# Mutating a minibinder against a phage tail protein

The target is a phage tail protein from Paenibacillus.

Target sequence: MTEQPRHRLLVKHVTGRVLLDTGKTGESFTIHDGNGDTRLGEGEGSWKIRVTGVPTAVATEIIRLRDELNLFHFIEQPDAEPPVRKWWMYGKRRHPEIMENASAAELQITVDARAAYSNDAV

Starting binder: GMTIEEVIEKLKELKEKEGYTREELIDYFVKLGEETMEELAKQEPSGDIESAINRIVRAIRELFR

All structures and binding outcomes here are computed predictions, not measurements.

## 1. Positions 23, 29 and 58

We mutate the binder's glutamate 23 to aspartate, phenylalanine 29 to tyrosine and arginine 58 to tryptophan. The originals respectively salt-bridge target Arg93, touch Trp88 and touch Val14. Is this candidate predicted to outperform the starting design, our template?

Result: No, it underperforms, and the template stays. Binder Trp58 adds target Thr15 and Tyr29 keeps its contact, but the shorter Asp23 loses the salt bridge, a plausible cost.

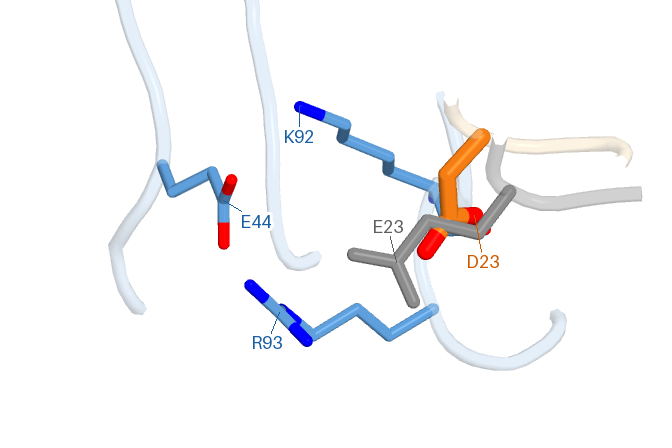
Glutamate 23 (gray, old) to aspartate (orange, new), with target Glu44, Lys92 and Arg93 (blue). In every panel, a dashed line is a polar contact in that particular model; only those that persist from model to model count as bonds in the text.

## 2. Position 58

Binder Arg58 rests against target Val14. Is looser binding expected after mutating arginine 58 to asparagine?

Result: No, about equally tight, and a tie leaves the template unchanged. Asparagine still touches Val14, so the positive charge seems dispensable.

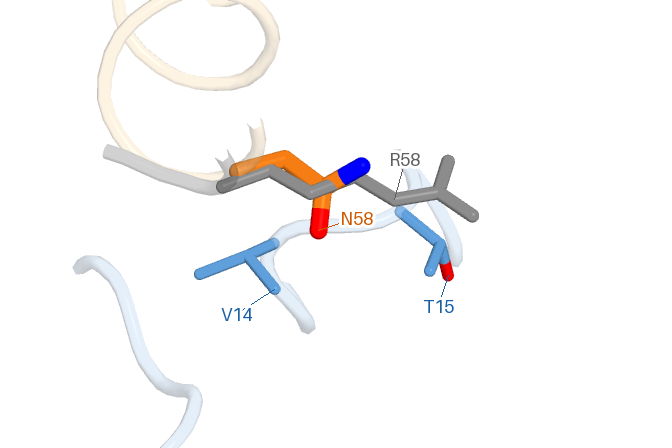
Arginine 58 to asparagine, with target Val14 and Thr15.

## 3. Positions 22, 53 and 54

Binder Arg22 hydrogen-bonds to the target's Gly91 and Lys92 backbone, Ile53 meets target Phe72 and Trp88, and Asn54 hydrogen-bonds to target His13 and Asn70. How do arginine 22 to glutamine, isoleucine 53 to proline and asparagine 54 to aspartate affect predicted binding?

Result: Very negatively. No reliable binding arrangement emerges. Proline may disrupt helix 4, though three simultaneous mutations obscure the cause.

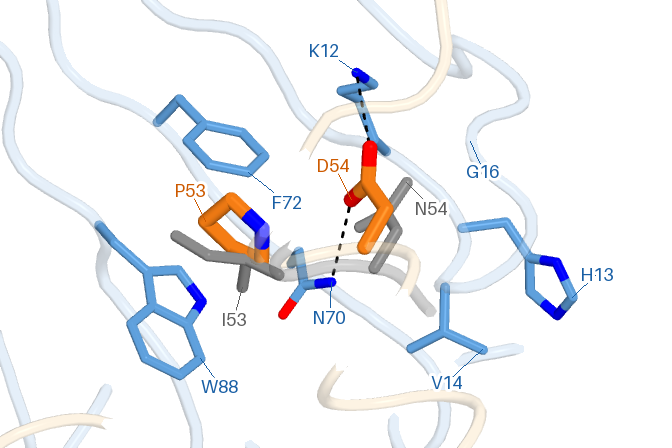
Asparagine 54 to aspartate and isoleucine 53 to proline, with target Asn70, Phe72 and Trp88.

## 4. Position 54

Now take asparagine 54 to aspartate alone. The asparagine touches target Val14 and hydrogen-bonds to Asn70 and the His13 backbone. Does this candidate outperform the template in predicted binding?

Result: Yes, and it becomes the template. Aspartate trades the His13 bond for a salt bridge with target Lys12, keeping its other partners, while binder Val57 gains target Val14. Adding a complementary charge without extra bulk probably explains the gain.

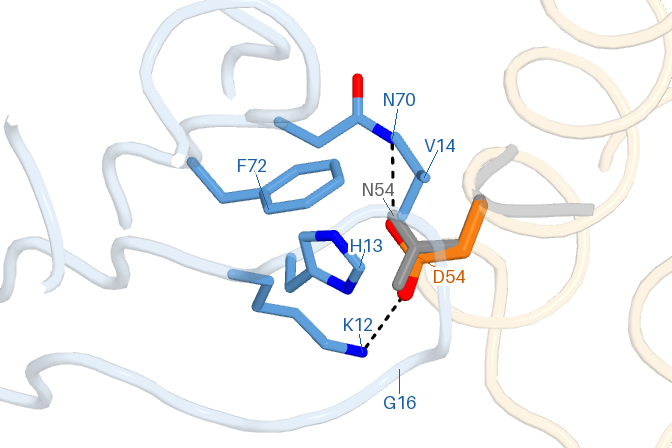
Asparagine 54 to aspartate, with target Lys12, His13, Val14 and Asn70.

## 5. Position 64

Binder Phe64 has no lasting contact with the target. Will the modelled grip loosen after mutating phenylalanine 64 to methionine?

Result: No, it stays similar. Methionine finds no partner either, suggesting this position lies outside the interface.

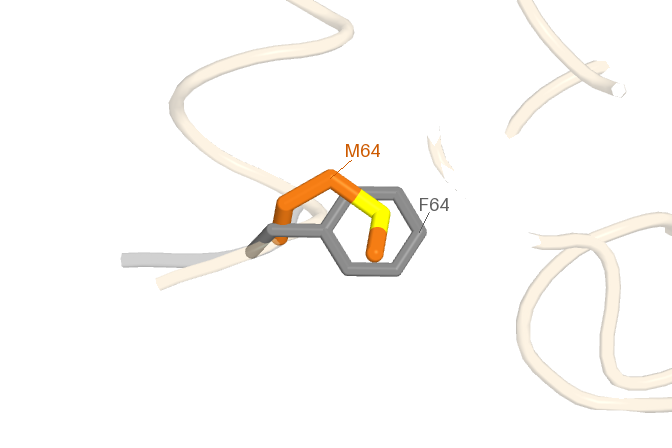
Phenylalanine 64 to methionine, with no target residue close enough to draw.

## 6. Position 57

Binder Val57 lies against target Val14 and Trp88. How is predicted binding affected by valine 57 to serine?

Result: It isn't, really. Serine hydrogen-bonds to target Asn70, perhaps offsetting the lost hydrophobic contacts.

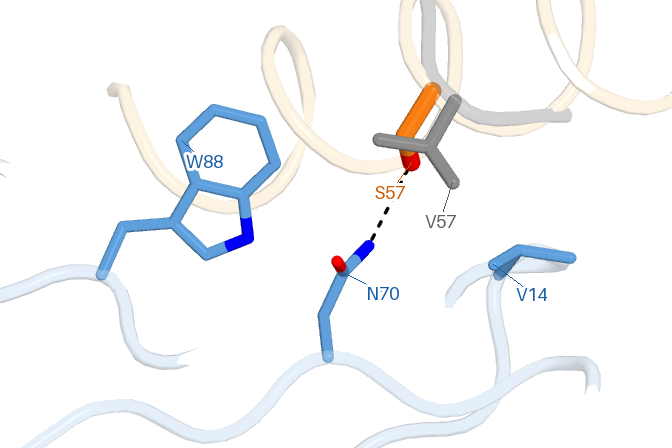
Valine 57 to serine, with target Val14, Asn70 and Trp88.

## 7. Position 38

Binder Glu38, in helix 3, only grazes target Ser118. Is glutamate 38 to glutamine predicted to outperform the template?

Result: No, they perform alike. Glutamine hydrogen-bonds to the Ser118 backbone, but such a peripheral bond may merely replace one with water.

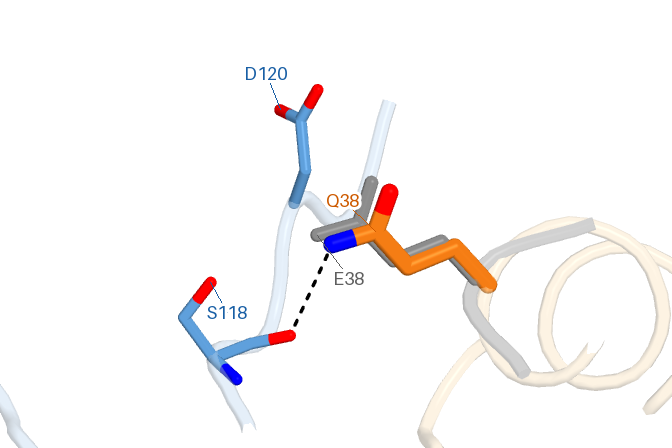
Glutamate 38 to glutamine, with target Ser118 and Asp120.

## 8. Position 30

Binder Val30, in helix 2, touches target Trp88. Should we expect weaker binding from valine 30 to alanine?

Result: No, much the same. Alanine touches both Trp88 and target Tyr90. Binder Asp27 gains a hydrogen bond to Tyr90 while binder Arg22 loses its bonds, so the changes may cancel.

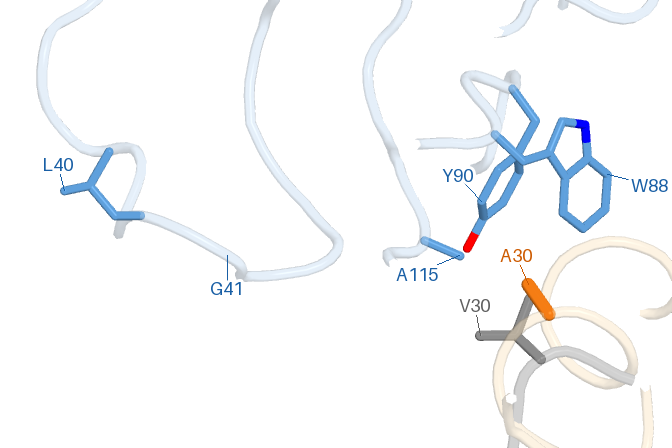
Valine 30 to alanine, with target Trp88 and Tyr90.

## 9. Position 22

Binder Arg22 bonds to the target backbone at Gly91 and Lys92. How does arginine 22 to glutamine affect computed binding?

Result: Hardly at all. Glutamine holds no steady contact, and binder Arg61 loses its salt bridge to target Glu68, so neither attachment appears essential.

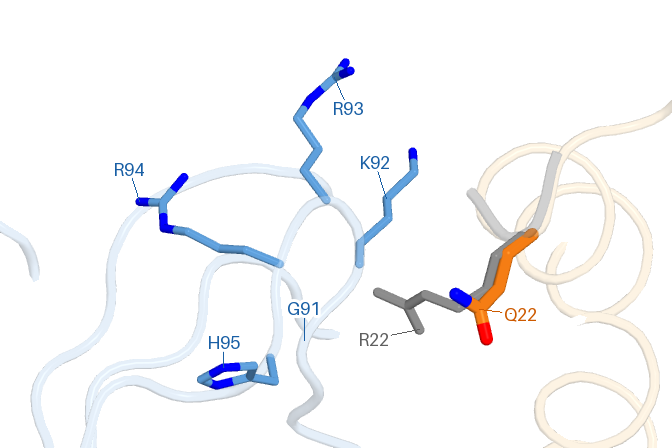
Arginine 22 to glutamine, with target Gly91 and Lys92.

## 10. Positions 23, 26 and 53

Binder Glu23 pairs with target Arg93, Ile26 touches target Tyr90, and Ile53 meets target Phe72 and Trp88. Is a candidate with glutamate 23 to isoleucine, isoleucine 26 to leucine and isoleucine 53 to glutamine predicted to outperform the template?

Result: No, it underperforms. Leucine adds Trp88 and glutamine adds target Tyr117, but the Arg93 salt bridge disappears. That loss, or placing a polar amide among aromatic rings, may be responsible.

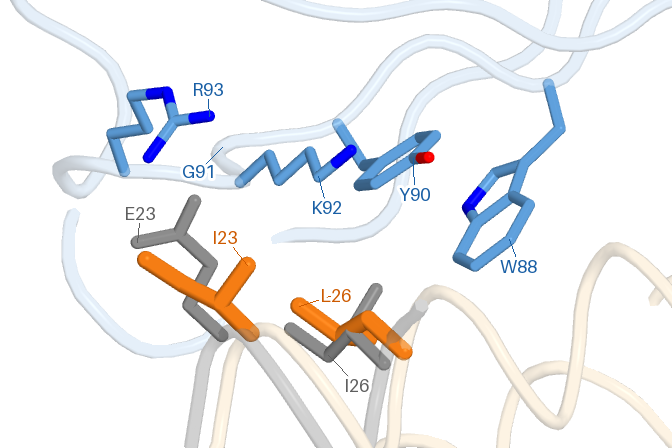
Glutamate 23 to isoleucine and isoleucine 26 to leucine, with target Trp88, Tyr90 and Arg93.

## 11. Positions 22, 51 and 53

Binder Ser51 brushes target Lys12, while binder Arg22 holds the target backbone and Ile53 its aromatic rings. Will predicted binding weaken after arginine 22 to methionine, serine 51 to glutamate and isoleucine 53 to methionine?

Result: Yes, greatly. Binder Met22 has no steady partner, Glu51 only skims the target, and Met53 keeps the rings and adds target Tyr117. Binder Arg61 loses its salt bridge, but candidate 9 tolerates similar losses, so the contacts leave this drop unexplained.

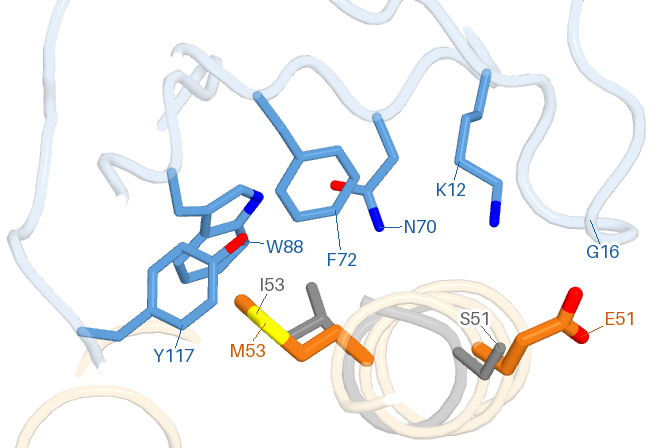
Isoleucine 53 to methionine and serine 51 to glutamate, with target Lys12, Phe72 and Trp88.

## 12. Position 22

Consider again binder Arg22, bonded to target Gly91 and Lys92. What does arginine 22 to tryptophan do to predicted binding?

Result: Very little. Both hydrogen bonds to the target backbone persist, so they apparently do not require arginine.

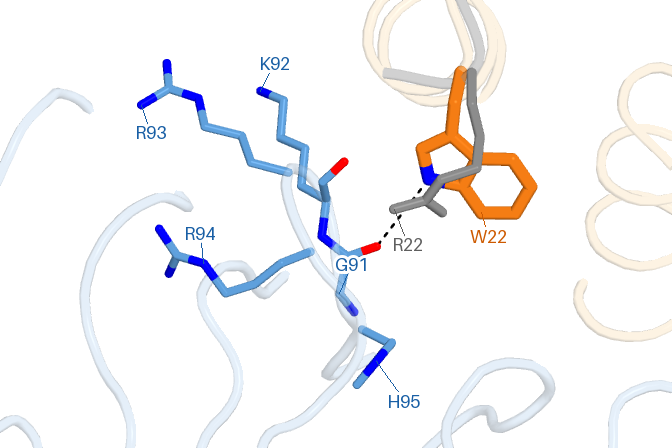
Arginine 22 to tryptophan, with target Gly91, Lys92 and His95.

## 13. Position 61

Binder Arg61 salt-bridges target Glu68. Does arginine 61 to tyrosine beat the template in modelled binding?

Result: No, they perform alike. The ring lies against target Val14, Glu68 and His95, possibly compensating for the missing charge pair.

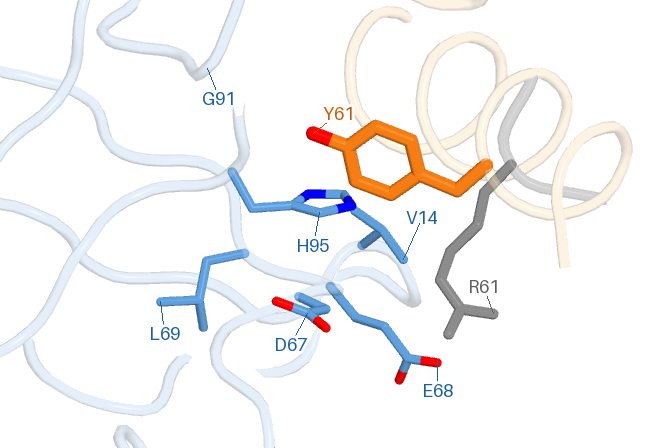
Arginine 61 to tyrosine, with target Val14, Glu68 and His95.

## 14. Positions 27, 29 and 38

Binder Asp27 salt-bridges target Lys92, Phe29 touches target Trp88, and Glu38 grazes target Ser118. Is looser binding expected after aspartate 27 to proline, phenylalanine 29 to tyrosine and glutamate 38 to isoleucine?

Result: Yes, far looser. The binder shifts: proline loses the salt bridge, tyrosine leaves Trp88, and isoleucine meets target Trp88 and Tyr117. Proline distorting helix 2 is one possible cause.

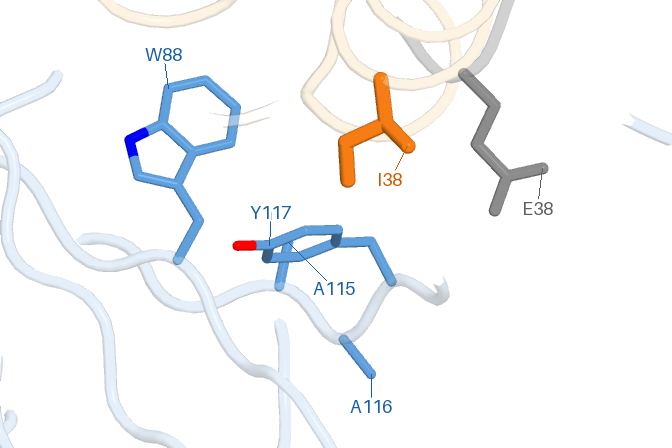
Glutamate 38 to isoleucine, with target Trp88 and Tyr117.

## 15. Positions 27, 49 and 50

Binder Asp27 pairs with target Lys92, and Ile49 touches target Tyr117 and Asn119. Binder Glu50 lies against target Phe72 and Phe74, salt-bridges Lys86 and hydrogen-bonds to Tyr117. How do aspartate 27 to proline, isoleucine 49 to leucine and glutamate 50 to methionine affect predicted binding?

Result: Very negatively. The binder cannot be placed with confidence. Removing two salt-bridging acids and putting proline in a helix could both contribute.

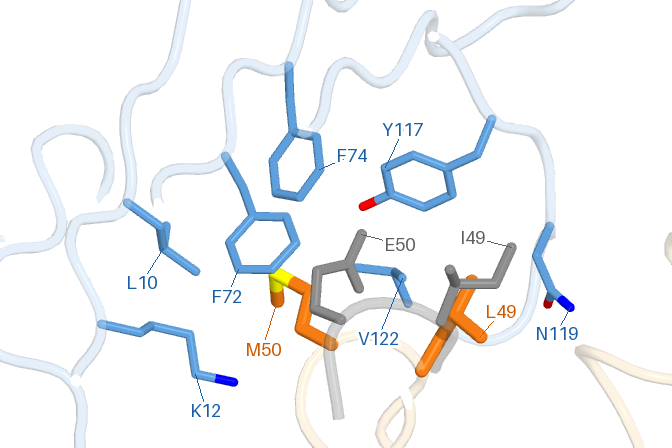
Glutamate 50 to methionine and isoleucine 49 to leucine, with target Phe72, Tyr117 and Asn119.

## 16. Positions 22, 30 and 50

Binder Arg22 holds the target backbone, Val30 touches target Trp88, and Glu50 bonds to target Lys86 and Tyr117. Is combining arginine 22 to threonine, valine 30 to tyrosine and glutamate 50 to tryptophan predicted to outperform the template?

Result: No, it underperforms severely, with no dependable model of the complex. The large rings may crowd the interface, and tryptophan cannot replace glutamate's charge.

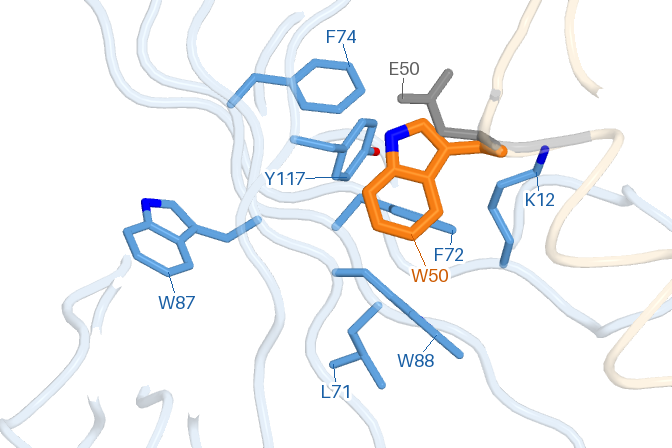
Glutamate 50 to tryptophan, with target Phe72, Phe74 and Tyr117.

## 17. Positions 23, 53 and 57

Binder Glu23 pairs with target Arg93, while binder Ile53 and Val57 cover target Trp88. Will computed binding weaken after glutamate 23 to lysine, isoleucine 53 to alanine and valine 57 to alanine?

Result: Yes, sharply, and the binder's placement becomes uncertain. Lysine may repel target Lys92 and Arg93, while the alanines probably leave hydrophobic surface poorly covered.

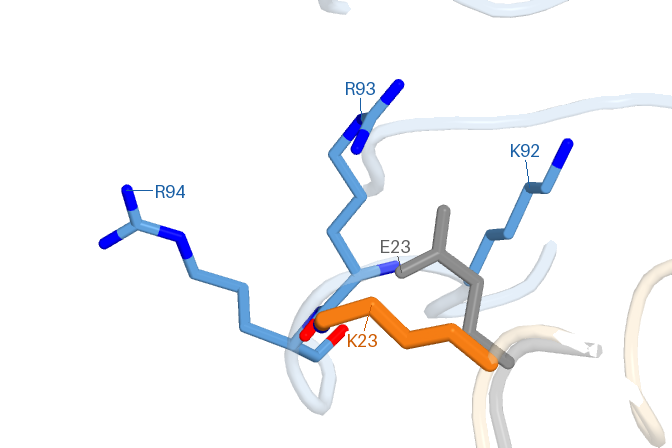
Glutamate 23 to lysine, with target Lys92, Arg93 and Arg94.

## 18. Positions 23, 57 and 58

Binder Glu23 salt-bridges target Arg93, and binder Val57 and Arg58 both touch target Val14. How is predicted binding affected by glutamate 23 to tyrosine, valine 57 to tyrosine and arginine 58 to tyrosine?

Result: Negatively. Binder Tyr57 adds target Asn70, Tyr90 and a bond to the Gly91 backbone, and binder Tyr58 keeps Val14. However, the salt bridges to target Arg93 and Glu68 vanish, perhaps outweighing the added contacts.

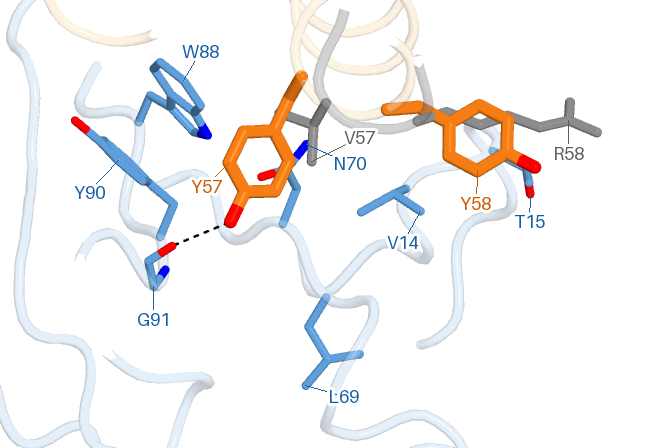
Valine 57 to tyrosine and arginine 58 to tyrosine, with target Val14, Trp88 and Tyr90.

## 19. Positions 12, 26 and 58

The binder's own Lys12, in helix 1, has no steady target partner. Its Ile26 touches target Tyr90, and its Arg58 touches target Val14. Is combining lysine 12 to arginine, isoleucine 26 to leucine and arginine 58 to tyrosine predicted to outperform the template?

Result: Yes, and all three mutations are kept. Leucine adds target Trp88, tyrosine adds target Thr15, and arginine finds no lasting contact. Broader packing with the salt bridges intact is the likely reason, though no mutation can be credited alone.

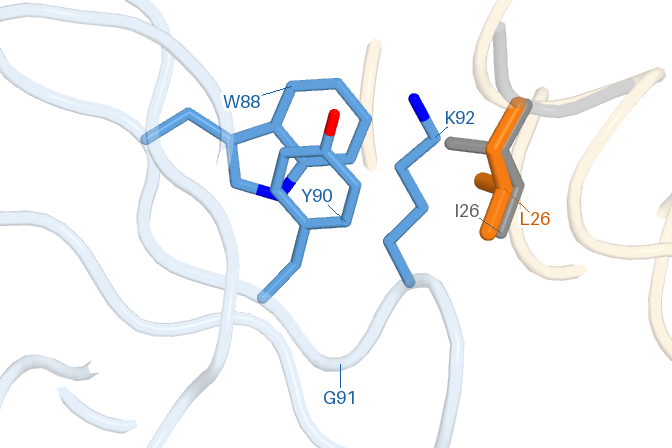
Isoleucine 26 to leucine, with target Trp88 and Tyr90.

## What this target wants from a binder

Candidate 19, which also carries asparagine 54 to aspartate, is the best overall. It is predicted to bind far better than the start, with a confidently modelled interface.

Final binder: GMTIEEVIEKLRELKEKEGYTREELLDYFVKLGEETMEELAKQEPSGDIESAIDRIVYAIRELFR

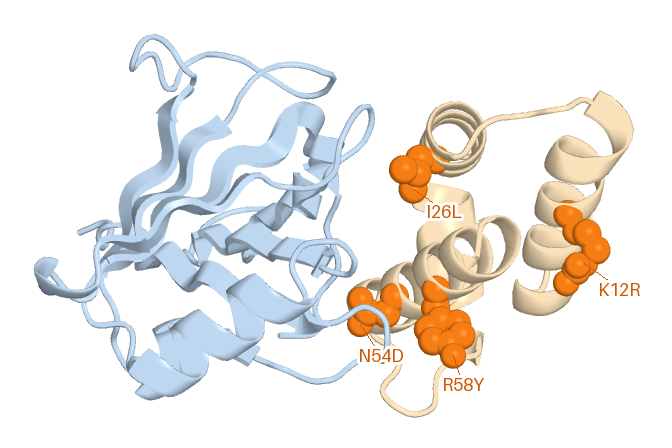
The final complex, with the target pale blue, the binder pale orange and the mutated side chains as orange spheres.

The predictions favor hydrophobic side chains at binder positions 26, 29, 30 and 53, gathered around target Trp88 and its neighbors Phe72 and Tyr90. Binder Ile49 extends this packing to target Tyr117, and binder Val57 and Tyr58 to target Val14.

Around that center, they favor acids facing the target's bases: binder Glu23, Asp27, Glu50 and Asp54 pair respectively with target Arg93, Lys92, Lys86 and Lys12. Only the benefit of Asp54 is isolated by a single mutation. Binder Glu34 hydrogen-bonds to target Ser118 but is untested.

Binder positions 22, 30, 38, 57, 58, 61 and 64 tolerate the single mutations tried. The predictions disfavor helix prolines, replacing Ile53, and removing the acids at 23, 27 or 50, although each warning rests on candidates with several mutations.